Interviewer: Glycine cleavage system protein H is known for a protruding lysine that carries its lipoyl group. That lysine lies in the site we are discussing, on the protein from Victivallis vadensis.

The target sequence is: MKLYCKEHLWLERRGNDWLLGLTDYAIAMLGEIIWLEFSNSLDCEQGTAIVTLESSKIAWEIVSPVTAEVIEWNPRLQDDPGLLNRSPEQQGWFCRLRNVQPDPSVWMPCEAYLNYTEGL

The starting design, a 72-residue minibinder, is: QSLALKLLKELIKFVRRHEDALSSDKDTFTTPVSPNDDDDDAPAAPFTVTKKTFLKSLARRLRRVQDAYLAQ

The predicted pose of the binder on its target:
Amino acid sequence: MKLYCKEHLWLERRGNDWLLGLTDYAIAMLGEIIWLEFSNSLDCEQGTAIVTLESSKIAWEIVSPVTAEVIEWNPRLQDDPGLLNRSPEQQGWFCRLRNVQPDPSVWMPCEAYLNYTEGL
Amino acid sequence: QSLALKLLKELIKFVRRHEDALSSDKDTFTTPVSPNDDDDDAPAAPFTVTKKTFLKSLARRLRRVQDAYLAQ
Repeated sequence: MKLYCKEHLWLERRGNDWLLGLTDYAIAMLGEIIWLEFSNSLDCEQGTAIVTLESSKIAWEIVSPVTAEVIEWNPRLQDDPGLLNRSPEQQGWFCRLRNVQPDPSVWMPCEAYLNYTEGL
Repeated sequence: QSLALKLLKELIKFVRRHEDALSSDKDTFTTPVSPNDDDDDAPAAPFTVTKKTFLKSLARRLRRVQDAYLAQ
């Protein structure tokens, strides 16, 4: 199960855990990702900064869309920011989370997200 | 074209894209972005950054230009 929010982040269920990352749409807008830094915290609180990234166009301070325990930060992405461009919705995840309860008023399925981005 | 010149051109575009934010007293701002750098009708995007983090990014971009210039 994969869910999307209006801030262009996705959540994908993996057993009892969830992966968090950026959508293809966000990457198309940002361009080439040249640098990133994780908070590397053991947990995240909704609204607190978890990733700072730089693209060719902008700098973006991504805040957590959820409150959860962080099980793992993606070491492949940490070593290779360009992985976000090559595989944003598969291998380019930021972190693996536990105890996520996706709010259905915030998180939408893929078709609803595609309709949302079409209106932008 | 050299890597240093490519990075310098990208830095100039970055600064111009954020010109209003750099002139502002605000601590946080959102920069419009578009798939086309020349598009004046960029959609509103939720790409926010604090001025502190933005200035650190600017410093890193400047360092990359300097390093590329000195390596040629």

How do they meet?

Designer: Every structure and outcome here is a computer prediction, with nothing measured. The lysine is target K57, in a loop beside I58. The binder's first helix, strands and a loop gather around this pair and target M29, while its second helix faces target W35 and E54.

Interviewer: In the first round, would T50S with S57A leave the binder holding the target any differently?

Designer: Yes, it is predicted to bind more weakly. Binder T50, on the second strand, hydrogen-bonds to target E61, whereas serine makes no steady contact. On the second helix, alanine still touches target E54 but lacks the hydroxyl that bonded to it. The backbone bond between binder T48 and target E61 also goes. Either swap could be responsible, and the start remains the working design.

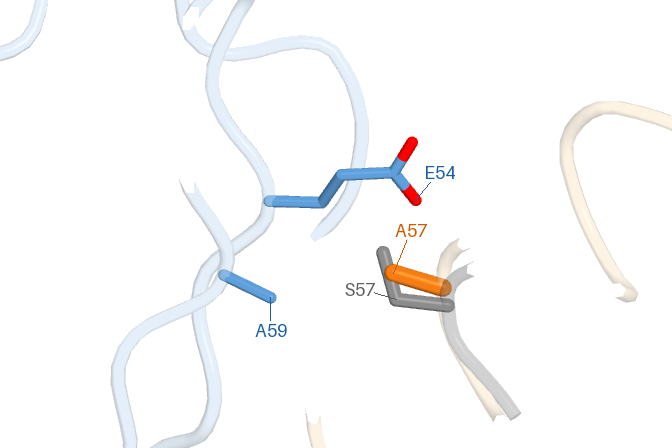
Binder swap S57A beside target E54 and A59, with the old side chain gray, the new one orange and target residues blue. Throughout, dashed lines are the polar contacts of just the one model drawn; a bond that most other predictions lack is treated as absent in the text.

Interviewer: Explain what P35D with R64P does to binding.

Designer: It impairs predicted binding, so neither is kept. The loop proline rests against target M29, while aspartate only grazes target A28 and K57. Binder R64 gives up its salt bridge to target E54, and proline may also distort the second helix.

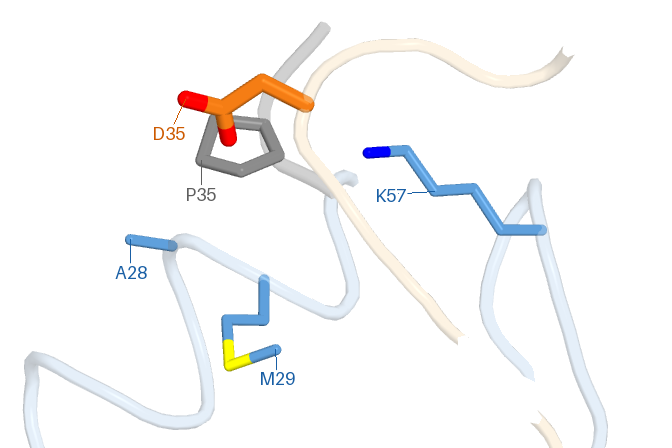
Binder swap P35D near target A28, M29 and K57.

Interviewer: Is the variant with N36D and R61K a weaker or stronger partner?

Designer: Weaker, the prediction suggests. Binder loop position 36 has no steady contact either way. R61, on the second helix, hydrogen-bonds to the backbone of target S55 and I58. Lysine keeps the S55 bond and gains a salt bridge to target E54, but loses I58. Arginine's broad, forked tip may span that backbone better.

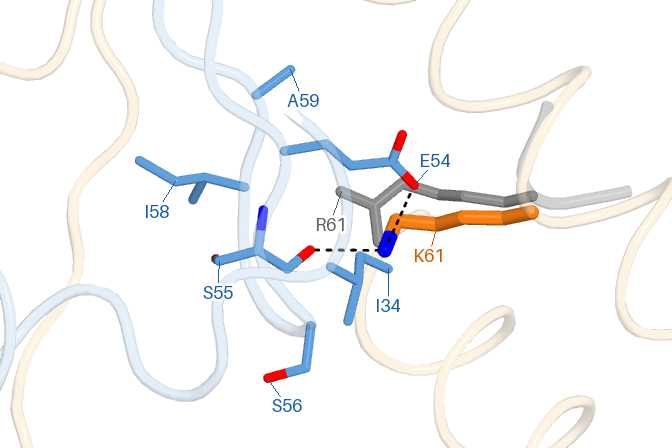
Binder swap R61K among target E54, S55, S56 and I58.

Interviewer: Would you expect R60L with R64M to loosen the binder's hold?

Designer: Yes, the predicted hold loosens greatly. Both second-helix arginines form salt bridges with target E54, and binder R60 also lies against target W35. The variant cannot be placed reliably, so its contacts are unknown. Presumably, uncharged, greasy side chains are poor company for that glutamate.

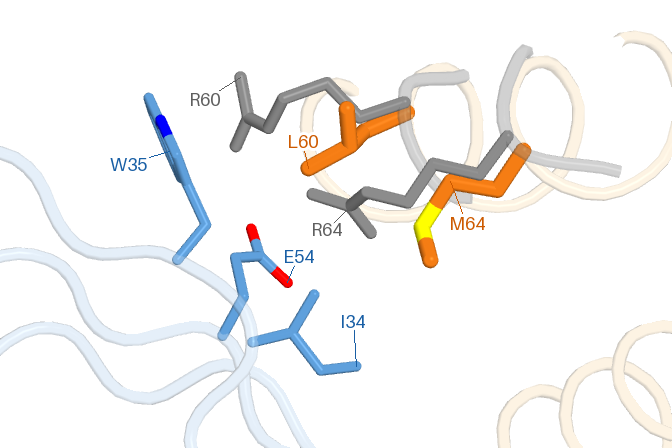
Binder swaps R60L and R64M near target I34, W35 and E54.

Interviewer: After F14I and F47L, does the binder attach better than before?

Designer: No, it is predicted to attach far less well. Binder F14, on the first helix, covers target K57 and I58, while F47, on the second strand, nestles among target M29, L30, I58 and W60. No trustworthy arrangement emerges for the variant. Both replacements are hydrophobic, so the size or flatness of at least one ring probably matters.

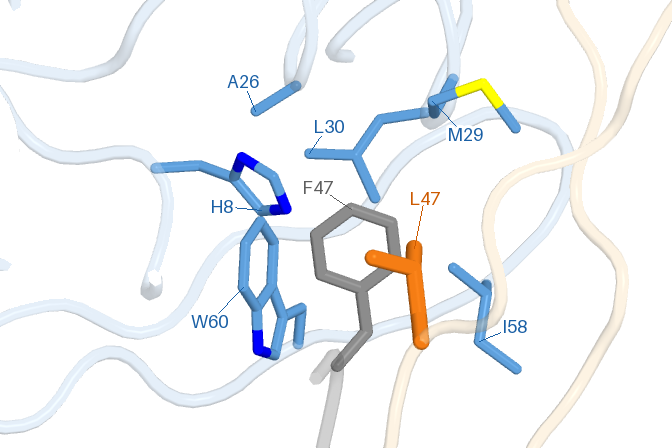
Binder swap F47L amid target M29, L30, I58 and W60.

Interviewer: In the model, does F47W with R61M tighten or loosen the complex?

Designer: It loosens the modelled complex severely, leaving no dependable structure to inspect. Tryptophan may be too bulky for the space binder F47 fills, and methionine cannot donate the hydrogen bonds that binder R61 offers the target's backbone. The two effects can't be separated.

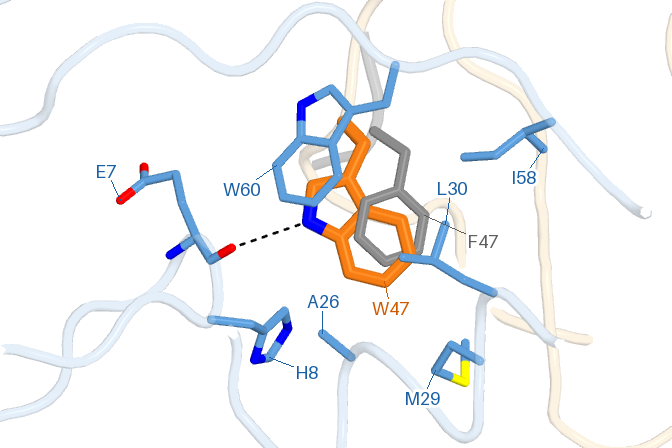
Binder swap F47W amid target H8, M29, L30, I58 and W60.

Interviewer: Would F47Q with S57A bind any differently from the working design?

Designer: Yes, more weakly in the prediction. Glutamine still reaches target I58 and W60, even hydrogen-bonding to W60, but leaves M29 and L30. A polar amide seems a poor substitute for a ring in that oily patch. However, binder A57 again lacks the hydrogen bond to target E54, which could share the blame.

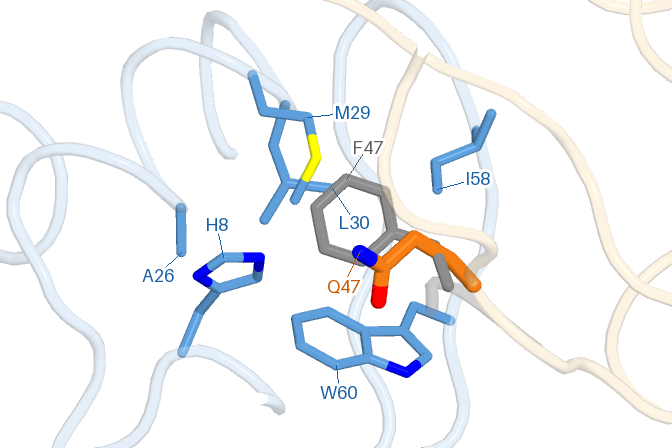
Binder swap F47Q with target M29, L30, I58 and W60.

Interviewer: What do T48M and V49W do to binding?

Designer: They impair it in the model. On the second strand, methionine keeps the backbone bond to target E61 and adds side-chain contact. Valine sat against target A59, which the much larger tryptophan hardly reaches, and binder T50 loses its backbone bond to target E61. The added bulk may unsettle the strand. The working design is still the start.

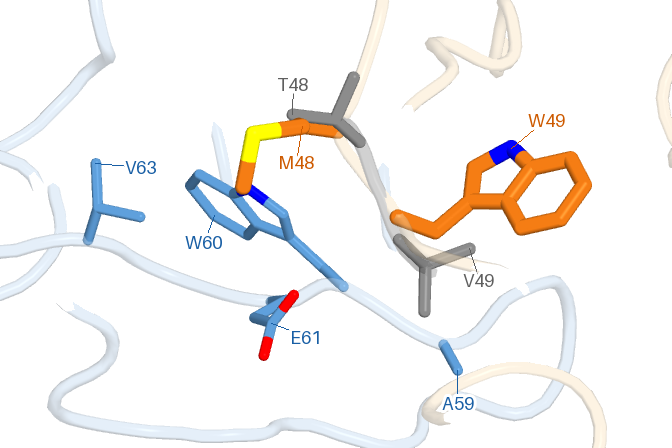
Binder swaps T48M and V49W alongside target A59, W60, E61 and V63.

Interviewer: Do T31V and P32E make a weaker or stronger partner?

Designer: A stronger one, by prediction, and both first-strand swaps enter the working design. Valine touches target I58 as threonine did, with a methyl replacing the hydroxyl, which may suit that hydrophobic neighbour. Binder position 32 has no steady contact before or after, though removing proline could make the strand more regular.

Elsewhere, binder T53 gains contact with target A59 as binder V49 slips away from it, and binder T48 and T50 lose their backbone bonds to target E61. The contacts alone don't explain the gain.

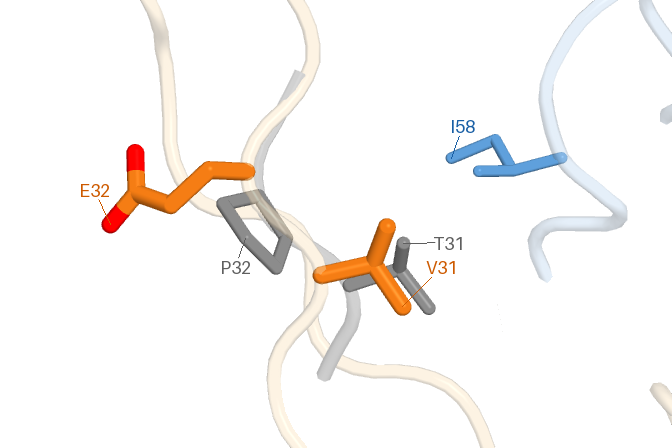
Binder swaps T31V and P32E near target I58.

Interviewer: Would you expect T48K with V49T to loosen this new design's hold?

Designer: Yes, the computed hold loosens, so both are dropped. The old residues only brush target W60 and A59. Lysine restores the backbone bond to target E61, and threonine bonds to the backbone of target A59, while binder D37 loses its salt bridge to target K57. Added hydrogen bonds need not help, perhaps because polar groups must shed water to form them.

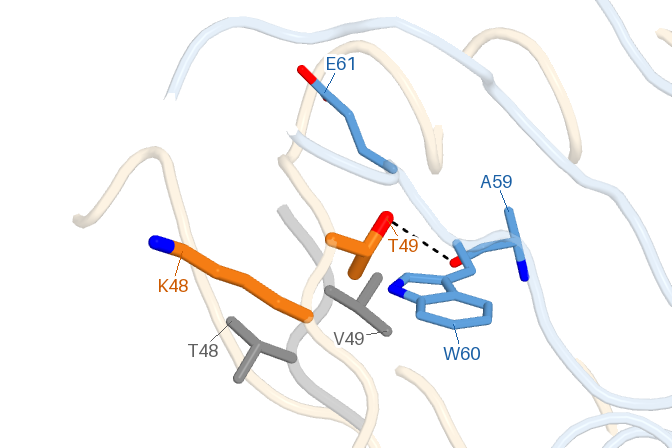
Binder swaps V49T and T48K alongside target A59, W60 and E61.

Interviewer: Does the binder attach better after S23E and T50S?

Designer: No, it is predicted to attach about as before. Neither position 23, on the first helix, nor position 50 steadily touches the target with either side chain. The salt bridge from binder D37 to target K57 disappears at no evident cost. The working design stays as it is.

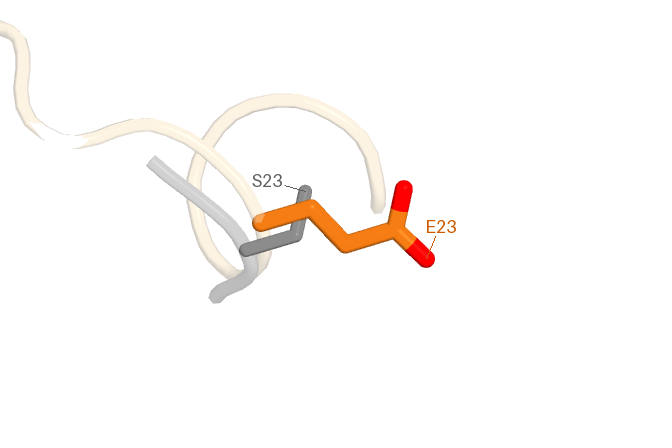
Binder swap S23E, with no target residue close enough to draw.

Interviewer: Does H18N with V49T tighten or loosen the modelled complex?

Designer: It loosens the modelled complex. Binder H18, on the first helix, leans on target I58, whereas the smaller asparagine only skims target K57 and I58. Threonine again bonds to the backbone of target A59, and binder D37 again loses its salt bridge. Both rounds containing V49T fare worse, which casts suspicion on it, but neither tests it alone.

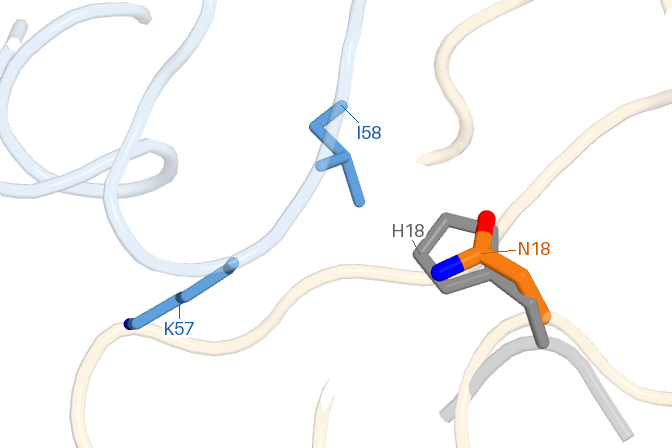
Binder swap H18N beside target K57 and I58.

Interviewer: Would D37S with A45L change how the binder holds the target?

Designer: No, predicted binding is essentially the same, and neither is kept. Serine gives up the loop's salt bridge to target K57. On the second strand, leucine retains alanine's contacts with target Y25 and M29 and also reaches H8. A loss and a gain may cancel, or both may be minor.

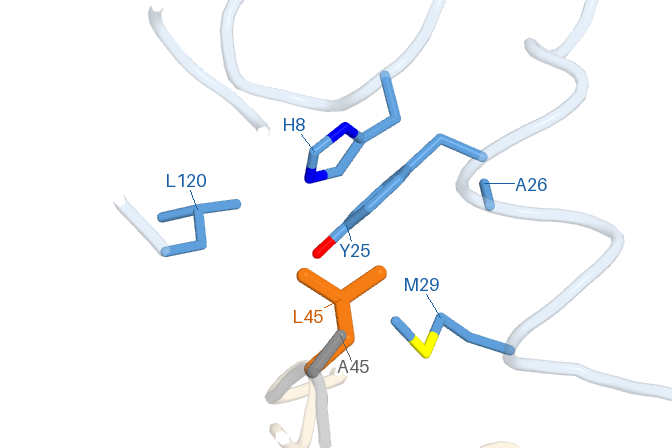
Binder swap A45L near target H8, Y25 and M29.

Interviewer: Explain the effect of V49P with R60E.

Designer: They impair predicted binding badly. Binder R60 lies against target W35 and pairs with target E54, but glutamate makes no steady contact and is probably repelled by E54. Binder R61 picks up a salt bridge to that residue without rescuing the design. Proline, like valine, scarcely meets target A59, though it could also disturb the binder's strand.

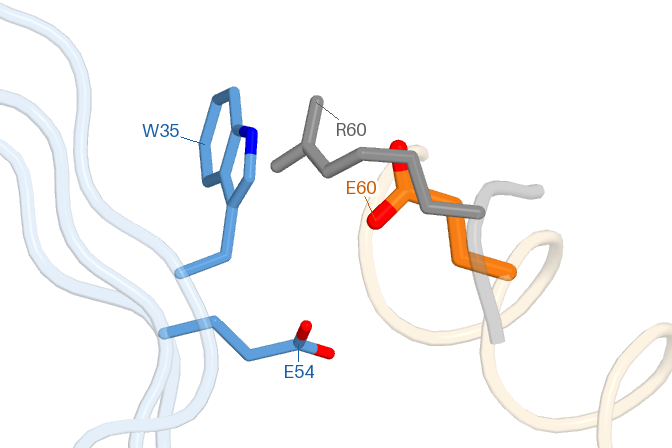
Binder swap R60E facing target W35 and E54.

Interviewer: Is the variant with N36W and D37W a weaker or stronger partner?

Designer: Weaker, it appears from the model. The binder's loop loses a glancing contact and a salt bridge with target K57, and neither tryptophan settles on the target. That bridge has gone before without harm, so the contacts leave this result largely unexplained.

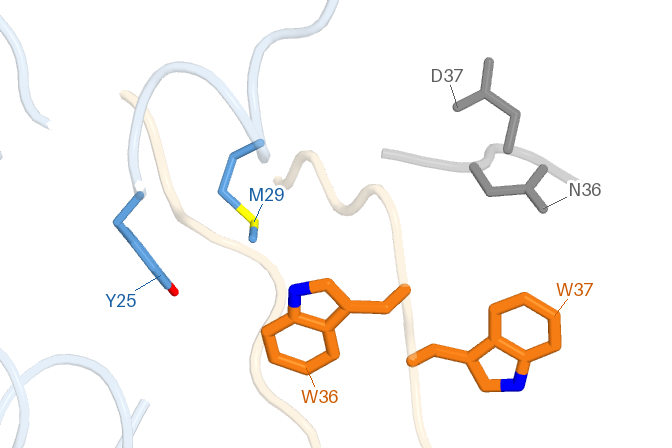
Binder swaps N36W and D37W near target Y25 and M29, with the old binder laid onto the new pose.

Interviewer: Would you expect T50S with F54M to loosen the hold?

Designer: No, the predicted hold tightens, and both join the working design. Binder position 50 still has no steady contact. On the second helix, F54 had none either, but methionine settles against target I58 and A59, perhaps because a flexible chain reaches where a rigid ring cannot. T50S made no apparent difference alongside S23E, so F54M is the likelier contributor, though it is never tested alone.

Nearby, binder F47 gains contact with target H8. Binder H18 leaves target I58 and takes over from binder R17 in bonding to the backbone of target K57, while binder D37 loses its salt bridge.

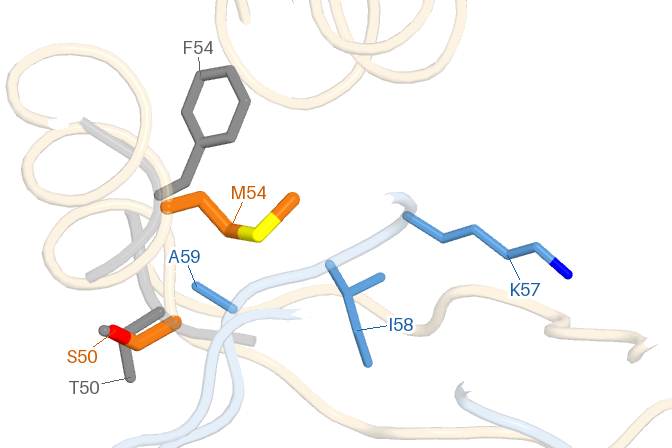
Binder swaps F54M and T50S with target K57, I58 and A59.

Interviewer: After N36D and K52E, does the binder attach better?

Designer: No, about as before in the prediction, so neither is kept. Binder position 36 loses only a faint touch on target K57, and position 52, on the second helix, has no steady contact with either charge. This tolerance hints that R61K was the costly partner when N36D appeared earlier.

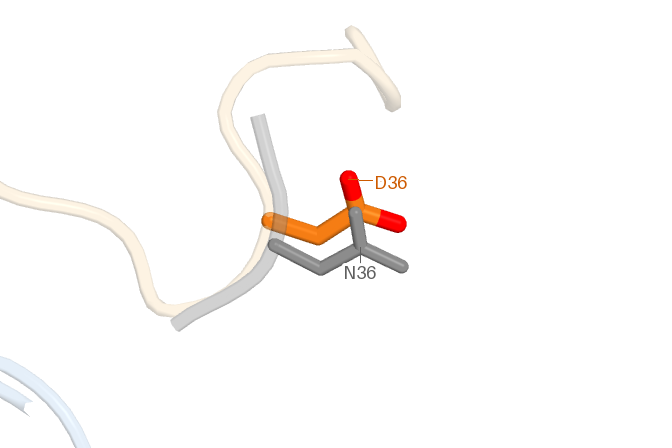
Binder swap N36D, with no target residue near enough to show.

Interviewer: Which design comes out best overall?

Designer: The one carrying T31V, P32E, T50S and F54M. It is predicted to bind far better than the start, with a confidently modelled interface.

Its sequence is: QSLALKLLKELIKFVRRHEDALSSDKDTFTVEVSPNDDDDDAPAAPFTVSKKTMLKSLARRLRRVQDAYLAQ

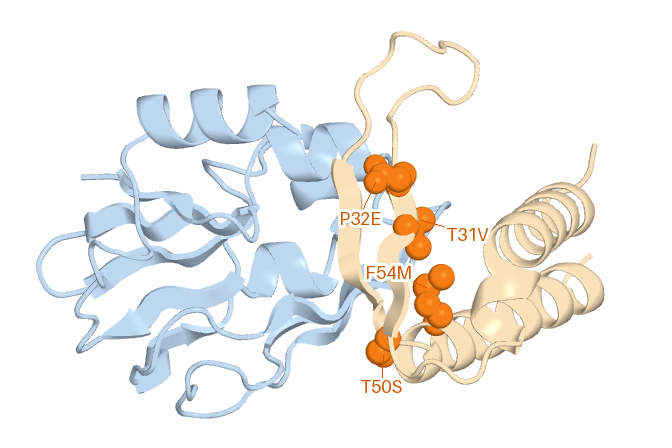
The whole final complex, with the target pale blue, the binder pale orange and side chains that differ from the start as orange spheres.

Interviewer: So what does this target want from a binder?

Designer: The predictions favor well-fitted hydrophobic cover around target I58 and M29, although paired swaps make each position's role an inference. That means phenylalanine at binder positions 14 and 47, valine at 31 and flexible methionine at 54, with H18 and P35 retained. Around target E54, they favor arginines at binder positions 60 and 64 and a serine hydroxyl at 57, with binder R61 bonding to the neighbouring target backbone.

Binder positions 23 and 52 seem tolerant, and the salt bridge to target K57 appears dispensable. The predictions argue against removing or reversing the positive charge facing target E54, resizing binder F47 or making it polar, putting proline into the second strand or helix, and adding tryptophans or hydrogen bonds on the assumption that more contact must help.